Biochemist: The target is cytokinin riboside 5'-monophosphate phosphoribohydrolase from Actinomycetota: MCVFLSSSEQIDRRYFELAEQLGTQMCERGINLVSGGGGISTMGALARAVRSGGGHTTGVIPRRLMALEVGDVDADELLVTSDMRDSKALMDRRSDAFLALPGGLGTLEELVEVWVGRTLGMHKKPVVILDPWNDFAALRDLVEGLKRSGLVRDEAAADATWCATIDEALDVIESGWRSGEGRILPESGDVEHPDEWLEAD

The starting binder is a nanobody, numbered sequentially along its chain: QVQLQESGGGLVQPGGSLRLSCAASGDISNLLFTGWYRQSPGKQRELVATIDDDGEINHVYSVKGRFTISRENAKNAWYLQMNSLKPEDTGVYYCHAVKLYQPQSWGQGTQVTVSS

Folding the sequences together gives this model.
Amino acid sequence: MCVFLSSSEQIDRRYFELAEQLGTQMCERGINLVSGGGGISTMGALARAVRSGGGHTTGVIPRRLMALEVGDVDADELLVTSDMRDSKALMDRRSDAFLALPGGLGTLEELVEVWVGRTLGMHKKPVVILDPWNDFAALRDLVEGLKRSGLVRDEAAADATWCATIDEALDVIESGWRSGEGRILPESGDVEHPDEWLEAD
Amino acid sequence: QVQLQESGGGLVQPGGSLRLSCAASGDISNLLFTGWYRQSPGKQRELVATIDDDGEINHVYSVKGRFTISRENAKNAWYLQMNSLKPEDTGVYYCHAVKLYQPQSWGQGTQVTVSS
Repeated sequence: MCVFLSSSEQIDRRYFELAEQLGTQMCERGINLVSGGGGISTMGALARAVRSGGGHTTGVIPRRLMALEVGDVDADELLVTSDMRDSKALMDRRSDAFLALPGGLGTLEELVEVWVGRTLGMHKKPVVILDPWNDFAALRDLVEGLKRSGLVRDEAAADATWCATIDEALDVIESGWRSGEGRILPESGDVEHPDEWLEAD
Repeated sequence: QVQLQESGGGLVQPGGSLRLSCAASGDISNLLFTGWYRQSPGKQRELVATIDDDGEINHVYSVKGRFTISRENAKNAWYLQMNSLKPEDTGVYYCHAVKLYQPQSWGQGTQVTVSS
């Protein structure tokens, strides 16, 4: 499972506690981590919590960030890429689900990319937003407004699931896997549902 | 894959010097980052220094001015010159190498002990 979250150090401790609790509960369910490969902030806290529970951690980090973020060299696998675009592509190929925690513009960018990817049939992986404190309330309201304007289809908006608790988020992901979601597709680039491209937004 | 072998560890008095060497073998083309990490008893592994394929050096402030990393591309080797050693520098030193799009590689570690 790939997790998107903040790399900021000067944030409320509740975000660190959320990442730590997520890592613990992932291990209780046998869920391994794929992340952006940073060893600091909430990303580092999540990775350490997963390893402490015996879970497998994979980090994927672009070369420019490796020295700046102090890459997570304690990860069971650390992959360094030439740029951010390649890192995102590799994180996607290594993941069977996506979970976004509260974060900044980088978190939003990665969330929207995988959300649109699901809408367009580029993948069939669960996409979940864990937002216990409504940090993303404005995003949710924006998407609802775009639905009313017809710029976003109801089915496209529903391709990301909003959750308030870790248990709810992990239940949604596991339910998706039981229904046959999370399959990693070959690099063929084939779209199973071409008509969805015309209707995705 | 890339295989790494450390040498040059040992016992040294405070204020002394050691030079660690790492030799790479196997699929050694295009080593992007090369460097040294250390692990003290009861602590997490920490960065000491890195040197990339362009010769750009990154180092942690904890060894500032005392340790120097260098890389000899012709021998596929890199070195850590450790001067003014302190008891807190005691630990296992690991050489580390990264190629793009491949898992990172670690050496087996070499013990450095600084004691009076």

Structural biologist: All structures and binding changes here are computed predictions, not measurements.

Biochemist: Does P103N make this binder stickier to the target?

Structural biologist: Yes, it is predicted to be stickier. In the binder's CDR3, proline rests against target strand residues E77 and L79. Asparagine keeps E77 and trades L79 for a hydrogen bond to the target's L78 backbone. Proline cannot donate such a bond, which probably explains the gain. This mutant becomes the baseline.

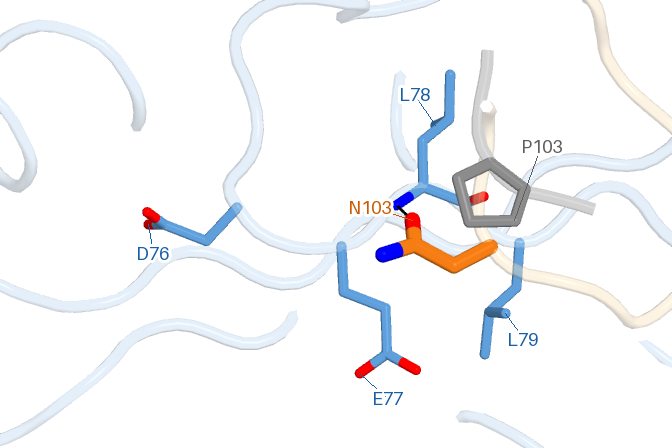
P103N beside target D76, E77, L78 and L79, with the old side chain gray, the new one orange and target residues blue. In every panel, a dashed line is a polar contact in that particular model; only those that persist from model to model count as bonds in the text.

Biochemist: Would you expect N30S+Y101F+N103P+Q104P to destabilise the complex?

Structural biologist: Yes, likely by a lot, and no reliable binding mode emerges. In the baseline, the binder's Y101 hydrogen-bonds to target S82 and D86, and its Q104 pairs backbones with target L78. Phenylalanine lacks the hydroxyl and proline the backbone NH, so these losses could add to that of N103. The baseline stays.

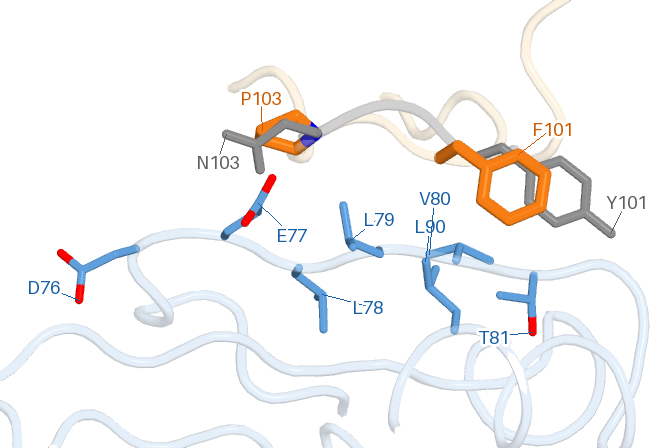
Y101F and N103P, with the target's D76 to T81 stretch.

Biochemist: With L32D+L100Y+Q104I, would the complex be more or less stable?

Structural biologist: Less stable, in the prediction. Aspartate in CDR1 loses leucine's contact with target R63, although Y100 reaches that arginine. I104 keeps the backbone pairing with target L78 but lacks glutamine's hydrogen bonds to the V73 and A75 backbone. The binder shifts, and its D52 replaces D53 in the salt bridge to R63. No single cause stands out.

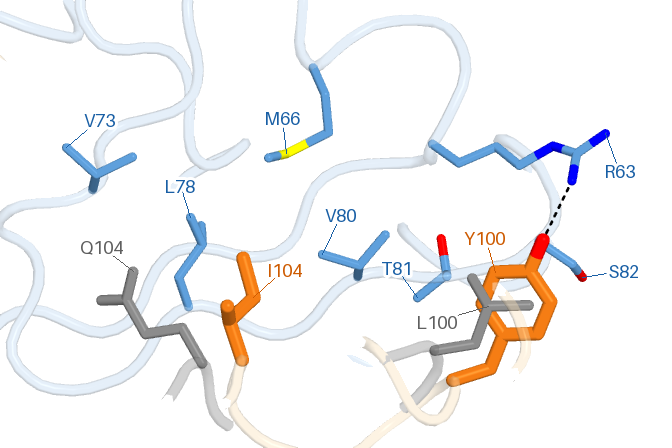
L100Y and Q104I among target residues including R63, V73, L78 and V80.

Biochemist: Following F33L+L100N+Y101H, how does binding compare with the baseline?

Structural biologist: It is predicted to be worse. L33 retains target M66 but loses R63, and N100 only grazes the V80 to S82 stretch that leucine covers. H101 still hydrogen-bonds to target D86, but loses tyrosine's bonds to V80 and S82. New contacts with target A67, T81 and L90 apparently do not compensate.

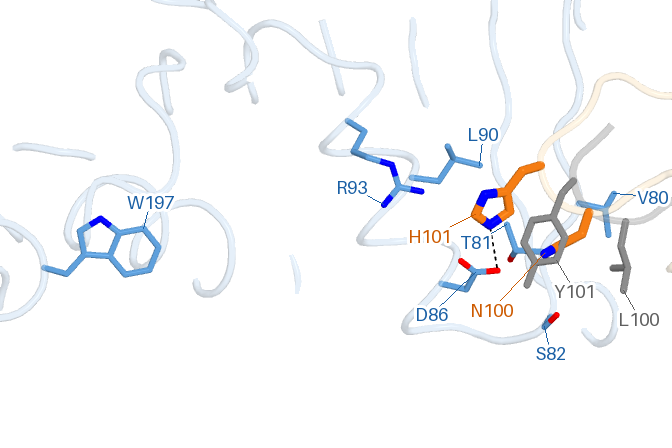
Y101H and L100N near target V80, T81, S82, D86 and L90.

Biochemist: Up, down or flat: binding after L32W+Y101D+N103K?

Structural biologist: Sharply down in the prediction, with no dependable placement of the binder. Aspartate at 101 would swap an aromatic ring for a negative charge near target D86, a plausible source of repulsion. But the mutations also alter the binder residues touching target R63 and E77, so the cause is unresolved.

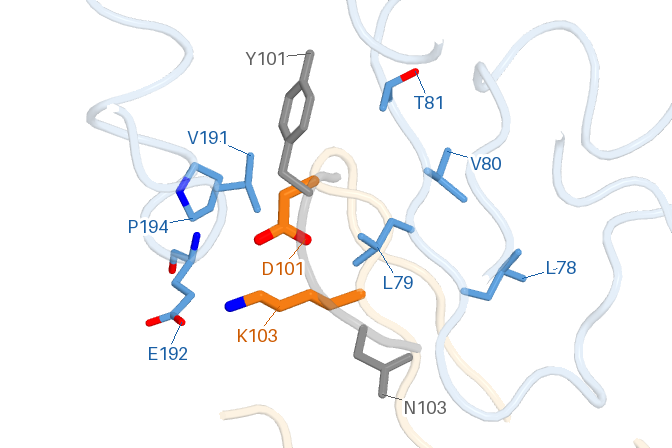
Y101D and N103K overlaid on the baseline's pose, beside target L78 to T81.

Biochemist: Does L32F make the binder stickier?

Structural biologist: No, it is predicted to be less sticky. Phenylalanine keeps leucine's contact with target R63 and adds V80, but the binder's neighbouring F33 loses R63. The extra ring may compete with F33 for space.

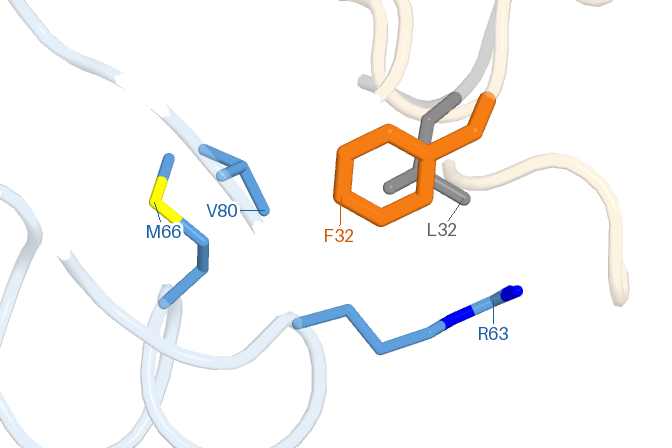
L32F with target R63, M66 and V80.

Biochemist: Would you expect F33L+D53T+L100I+Y101N to destabilise the complex?

Structural biologist: Yes, it is likely destabilised. L33 gives up target R63, and T53 in CDR2 loses the salt bridge to it, though the binder's D52 steps in. I100 loses target V80, while N101 keeps only the backbone pairing with V80. That pairing may need support from a side chain reaching S82 and D86, but the mutations cannot be separated.

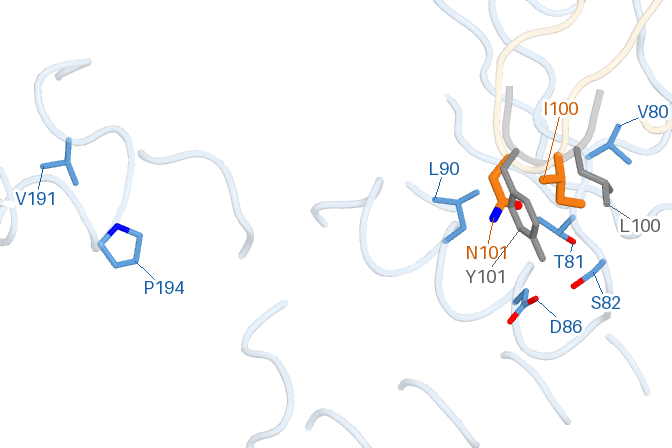
Y101N and L100I near target V80, T81, S82 and D86.

Biochemist: With L32V+V98I+L100E, would the complex be more or less stable?

Structural biologist: More stable, as modelled. V32 still touches target R63, I98 still touches V80, and the binder's F33 now reaches V80 too. E100 gives up leucine's contacts with target V80 and T81, keeps S82 and forms a salt bridge with R63. Charge pairing is an attractive explanation, though this mutant does not isolate it. All three mutations enter the baseline.

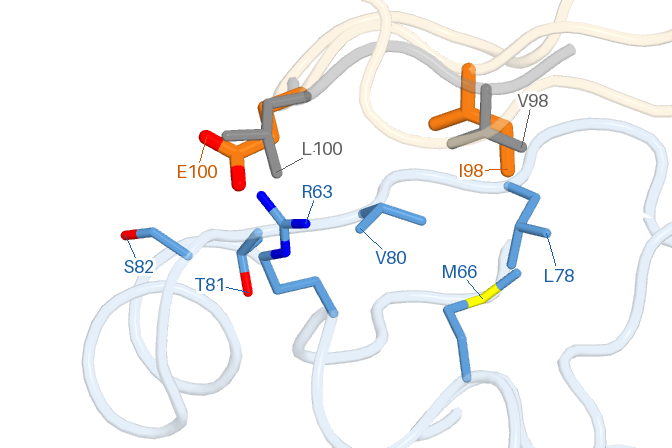
L100E and V98I with target R63, M66, V80 and S82.

Biochemist: Following H96L, how does the binder compare with the baseline?

Structural biologist: It is predicted to bind far worse. Leucine in CDR3 sits against target V73, which histidine only brushes, and the binder's Q104 gains a hydrogen bond to the L78 backbone. However, Q104 loses side-chain packing with V73, and the binder's F33 loses target R63 and V80. Histidine may help hold the loop in shape, but the contacts do not fully explain so large a drop.

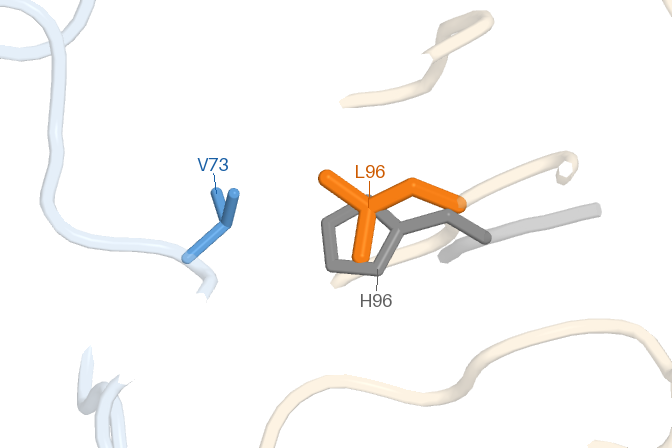
H96L beside target V73.

Biochemist: Up, down or flat: binding after N30S+D53W+Q102E+Q104N?

Structural biologist: Up, in the prediction. W53 replaces a salt bridge to target R63 with contact against both R63 and R64, and a broad indole ring suits arginine's flat guanidinium group. That may outweigh N104's looser fit at target V73 and L78, and the contacts lost by the binder's V32 and F33. Positions 30 and 102 contribute little direct contact before or after. Credit remains uncertain, and all four mutations are carried forward.

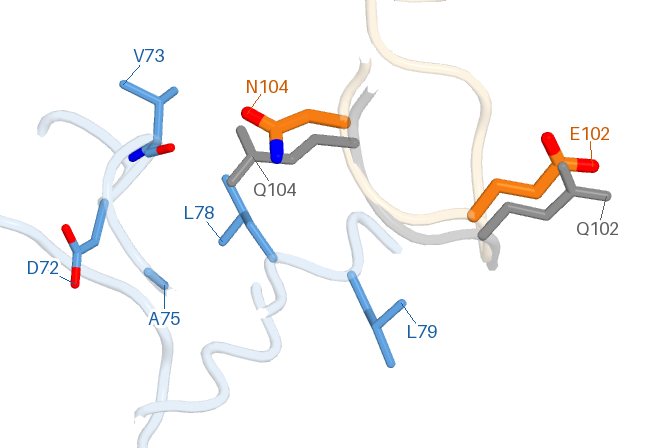
Q104N and Q102E near target V73, A75, L78 and L79.

Biochemist: Does E100Y make the binder stickier?

Structural biologist: No, the prediction is less sticky. Tyrosine hydrogen-bonds to target R63 and spreads across V80, T81 and S82, and the binder's V32 regains R63. Yet glutamate's salt bridge is gone. This single mutation suggests that charge pairing is worth more here than a wider footprint.

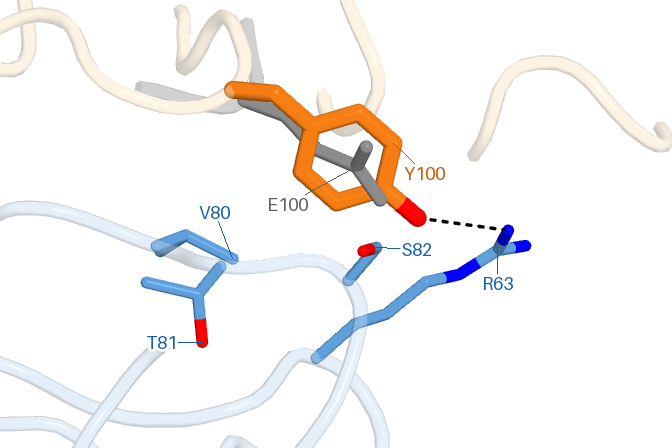
E100Y with target R63, V80, T81 and S82.

Biochemist: Would you expect E100D+Y101S+N103D to destabilise the complex?

Structural biologist: Yes, severely, with no credible docking predicted. D100 keeps the charge but has less reach toward target R63, and serine is probably too short to replace tyrosine at S82 and D86. The baseline's N103 hydrogen-bonds to the target's D76 and L78 backbone, whereas aspartate lacks the donor amide and would bring negative charge beside E77. Any of these could contribute.

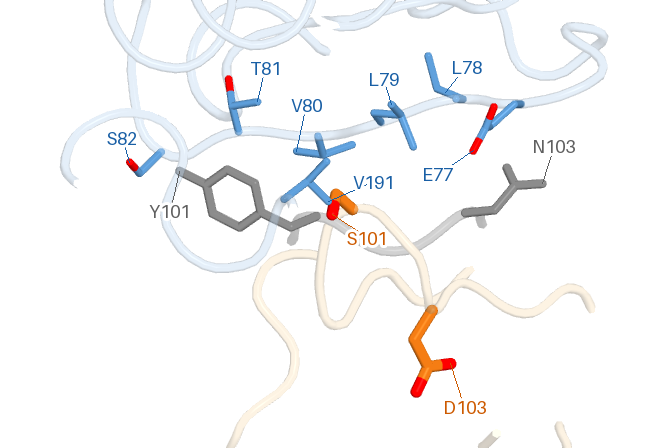
Y101S and N103D along the target's E77 to S82 stretch.

Biochemist: With V32L+E100L+E102Q+N104L, would the complex be more or less stable?

Structural biologist: Much less stable, as computed. The leucines all find partners on the target: L32 at R63, L100 at V80 to S82, and L104 at V73 and L78. Q102 stays peripheral. But salt bridges disappear between position 100 and target R63, and between binder R45 and target D74. The binder's W53 and H96 also lose R64 and V73, respectively. Added hydrophobic contact seems a poor exchange.

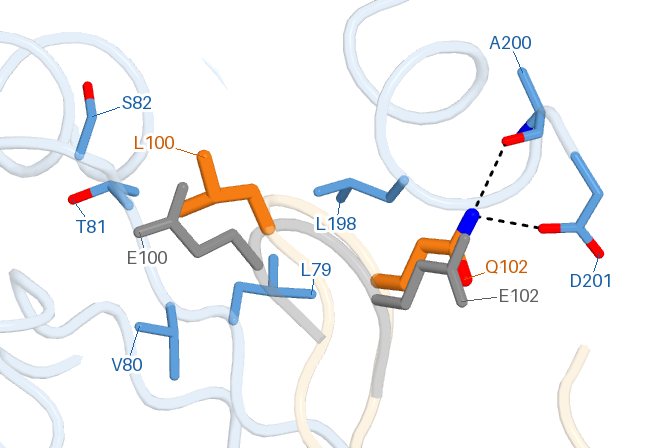
E100L and E102Q near target L79, V80, T81 and S82.

Biochemist: Following N103Q, how does the binder compare with the baseline?

Structural biologist: Its predicted binding is worse. Glutamine keeps the contact with target E77 and the hydrogen bond to the D76 backbone, but loses the bond to L78. With the same amide one carbon further out, the likely problem is geometry.

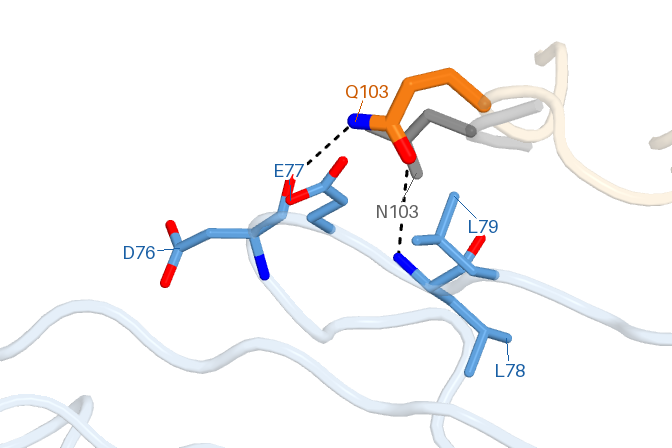
N103Q beside target D76, E77, L78 and L79.

Biochemist: Up, down or flat: binding after V32L+F33I+I98L?

Structural biologist: Far down in the prediction, and the binder has no trustworthy position. In the baseline, F33 lies against target R63 and M66, I98 against V80, and V32 at the fringe. The replacements are all hydrophobic, so shape may matter, perhaps through loss of the flat ring. There are no reliable new contacts to confirm that.

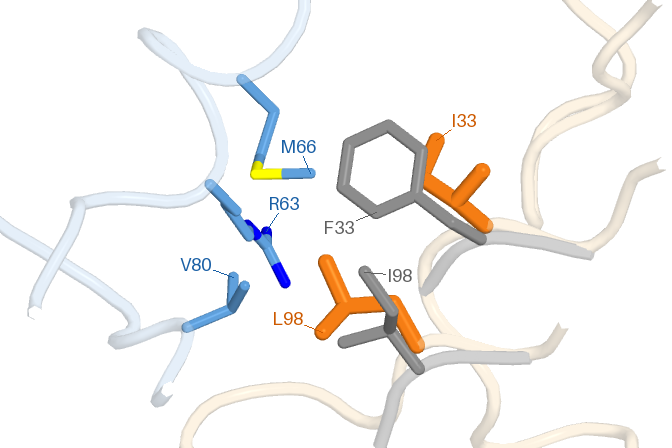
F33I and I98L overlaid on the baseline's pose, with target R63, M66 and V80.

Biochemist: Does F33W+W53F+Y101E+N103I make the binder stickier?

Structural biologist: No, it is predicted to be far less sticky, without a convincing bound structure. Both binder rings beside target R63 change size, E101 would put negative charge near target D86, and isoleucine's side chain cannot reproduce N103's hydrogen bonds. Their individual effects are unknown.

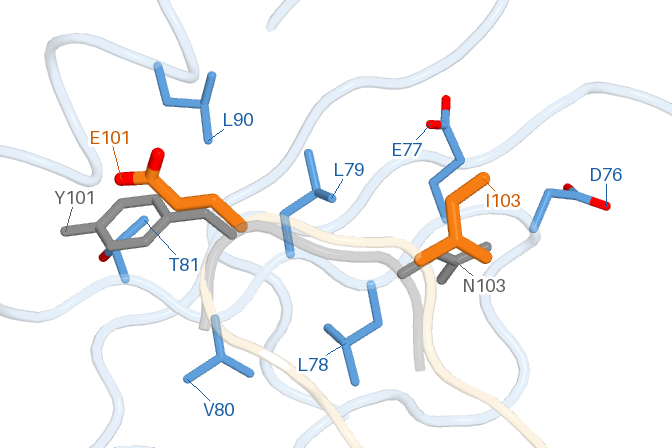
Y101E and N103I, with the target's D76 to T81 stretch and L90.

Biochemist: Which design comes out best overall?

Structural biologist: The standing baseline, N30S+L32V+D53W+V98I+L100E+Q102E+P103N+Q104N. It has a confidently modelled interface and far better predicted binding than the start: QVQLQESGGGLVQPGGSLRLSCAASGDISSLVFTGWYRQSPGKQRELVATIDWDGEINHVYSVKGRFTISRENAKNAWYLQMNSLKPEDTGVYYCHAIKEYENNSWGQGTQVTVSS

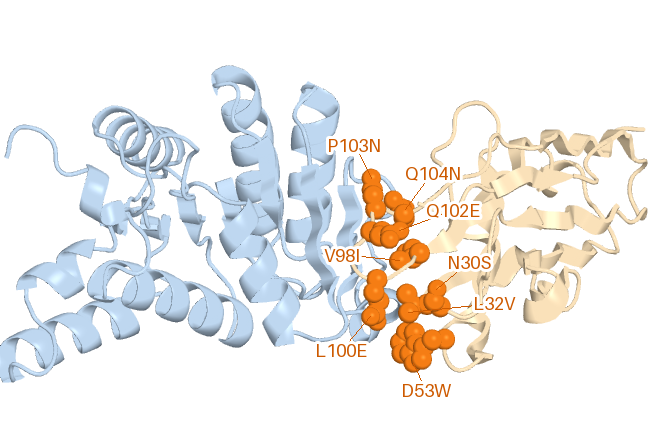
The whole final complex, with the target pale blue, the binder pale orange and side chains that differ from the start as orange spheres.

Biochemist: What does this target want from a binder?

Structural biologist: The predictions favor a CDR3 that hydrogen-bonds along the target's D76 to S82 stretch. Asparagine at binder position 103 suits that backbone better than proline or glutamine. Tyrosine at 101 pairs with V80 and reaches S82 and D86. Every mutant replacing it fares worse, although none changes it alone.

Around target R63, they favor glutamate at binder position 100 for a salt bridge, with aromatic rings at 33 and 53 that also cover M66 and R64. The evidence for those rings, and for isoleucine at 98 against target V80, comes only from combined mutations. The binder's H96 and framework Y37 and W106 meet target V73, while its R45 pairs with target D74.

The predictions argue against phenylalanine at 32, leucine at 96, tyrosine in place of E100, and probably acidic residues at 101. Extra hydrophobic contact tends not to pay when it costs a salt bridge from position 100 or disturbs F33.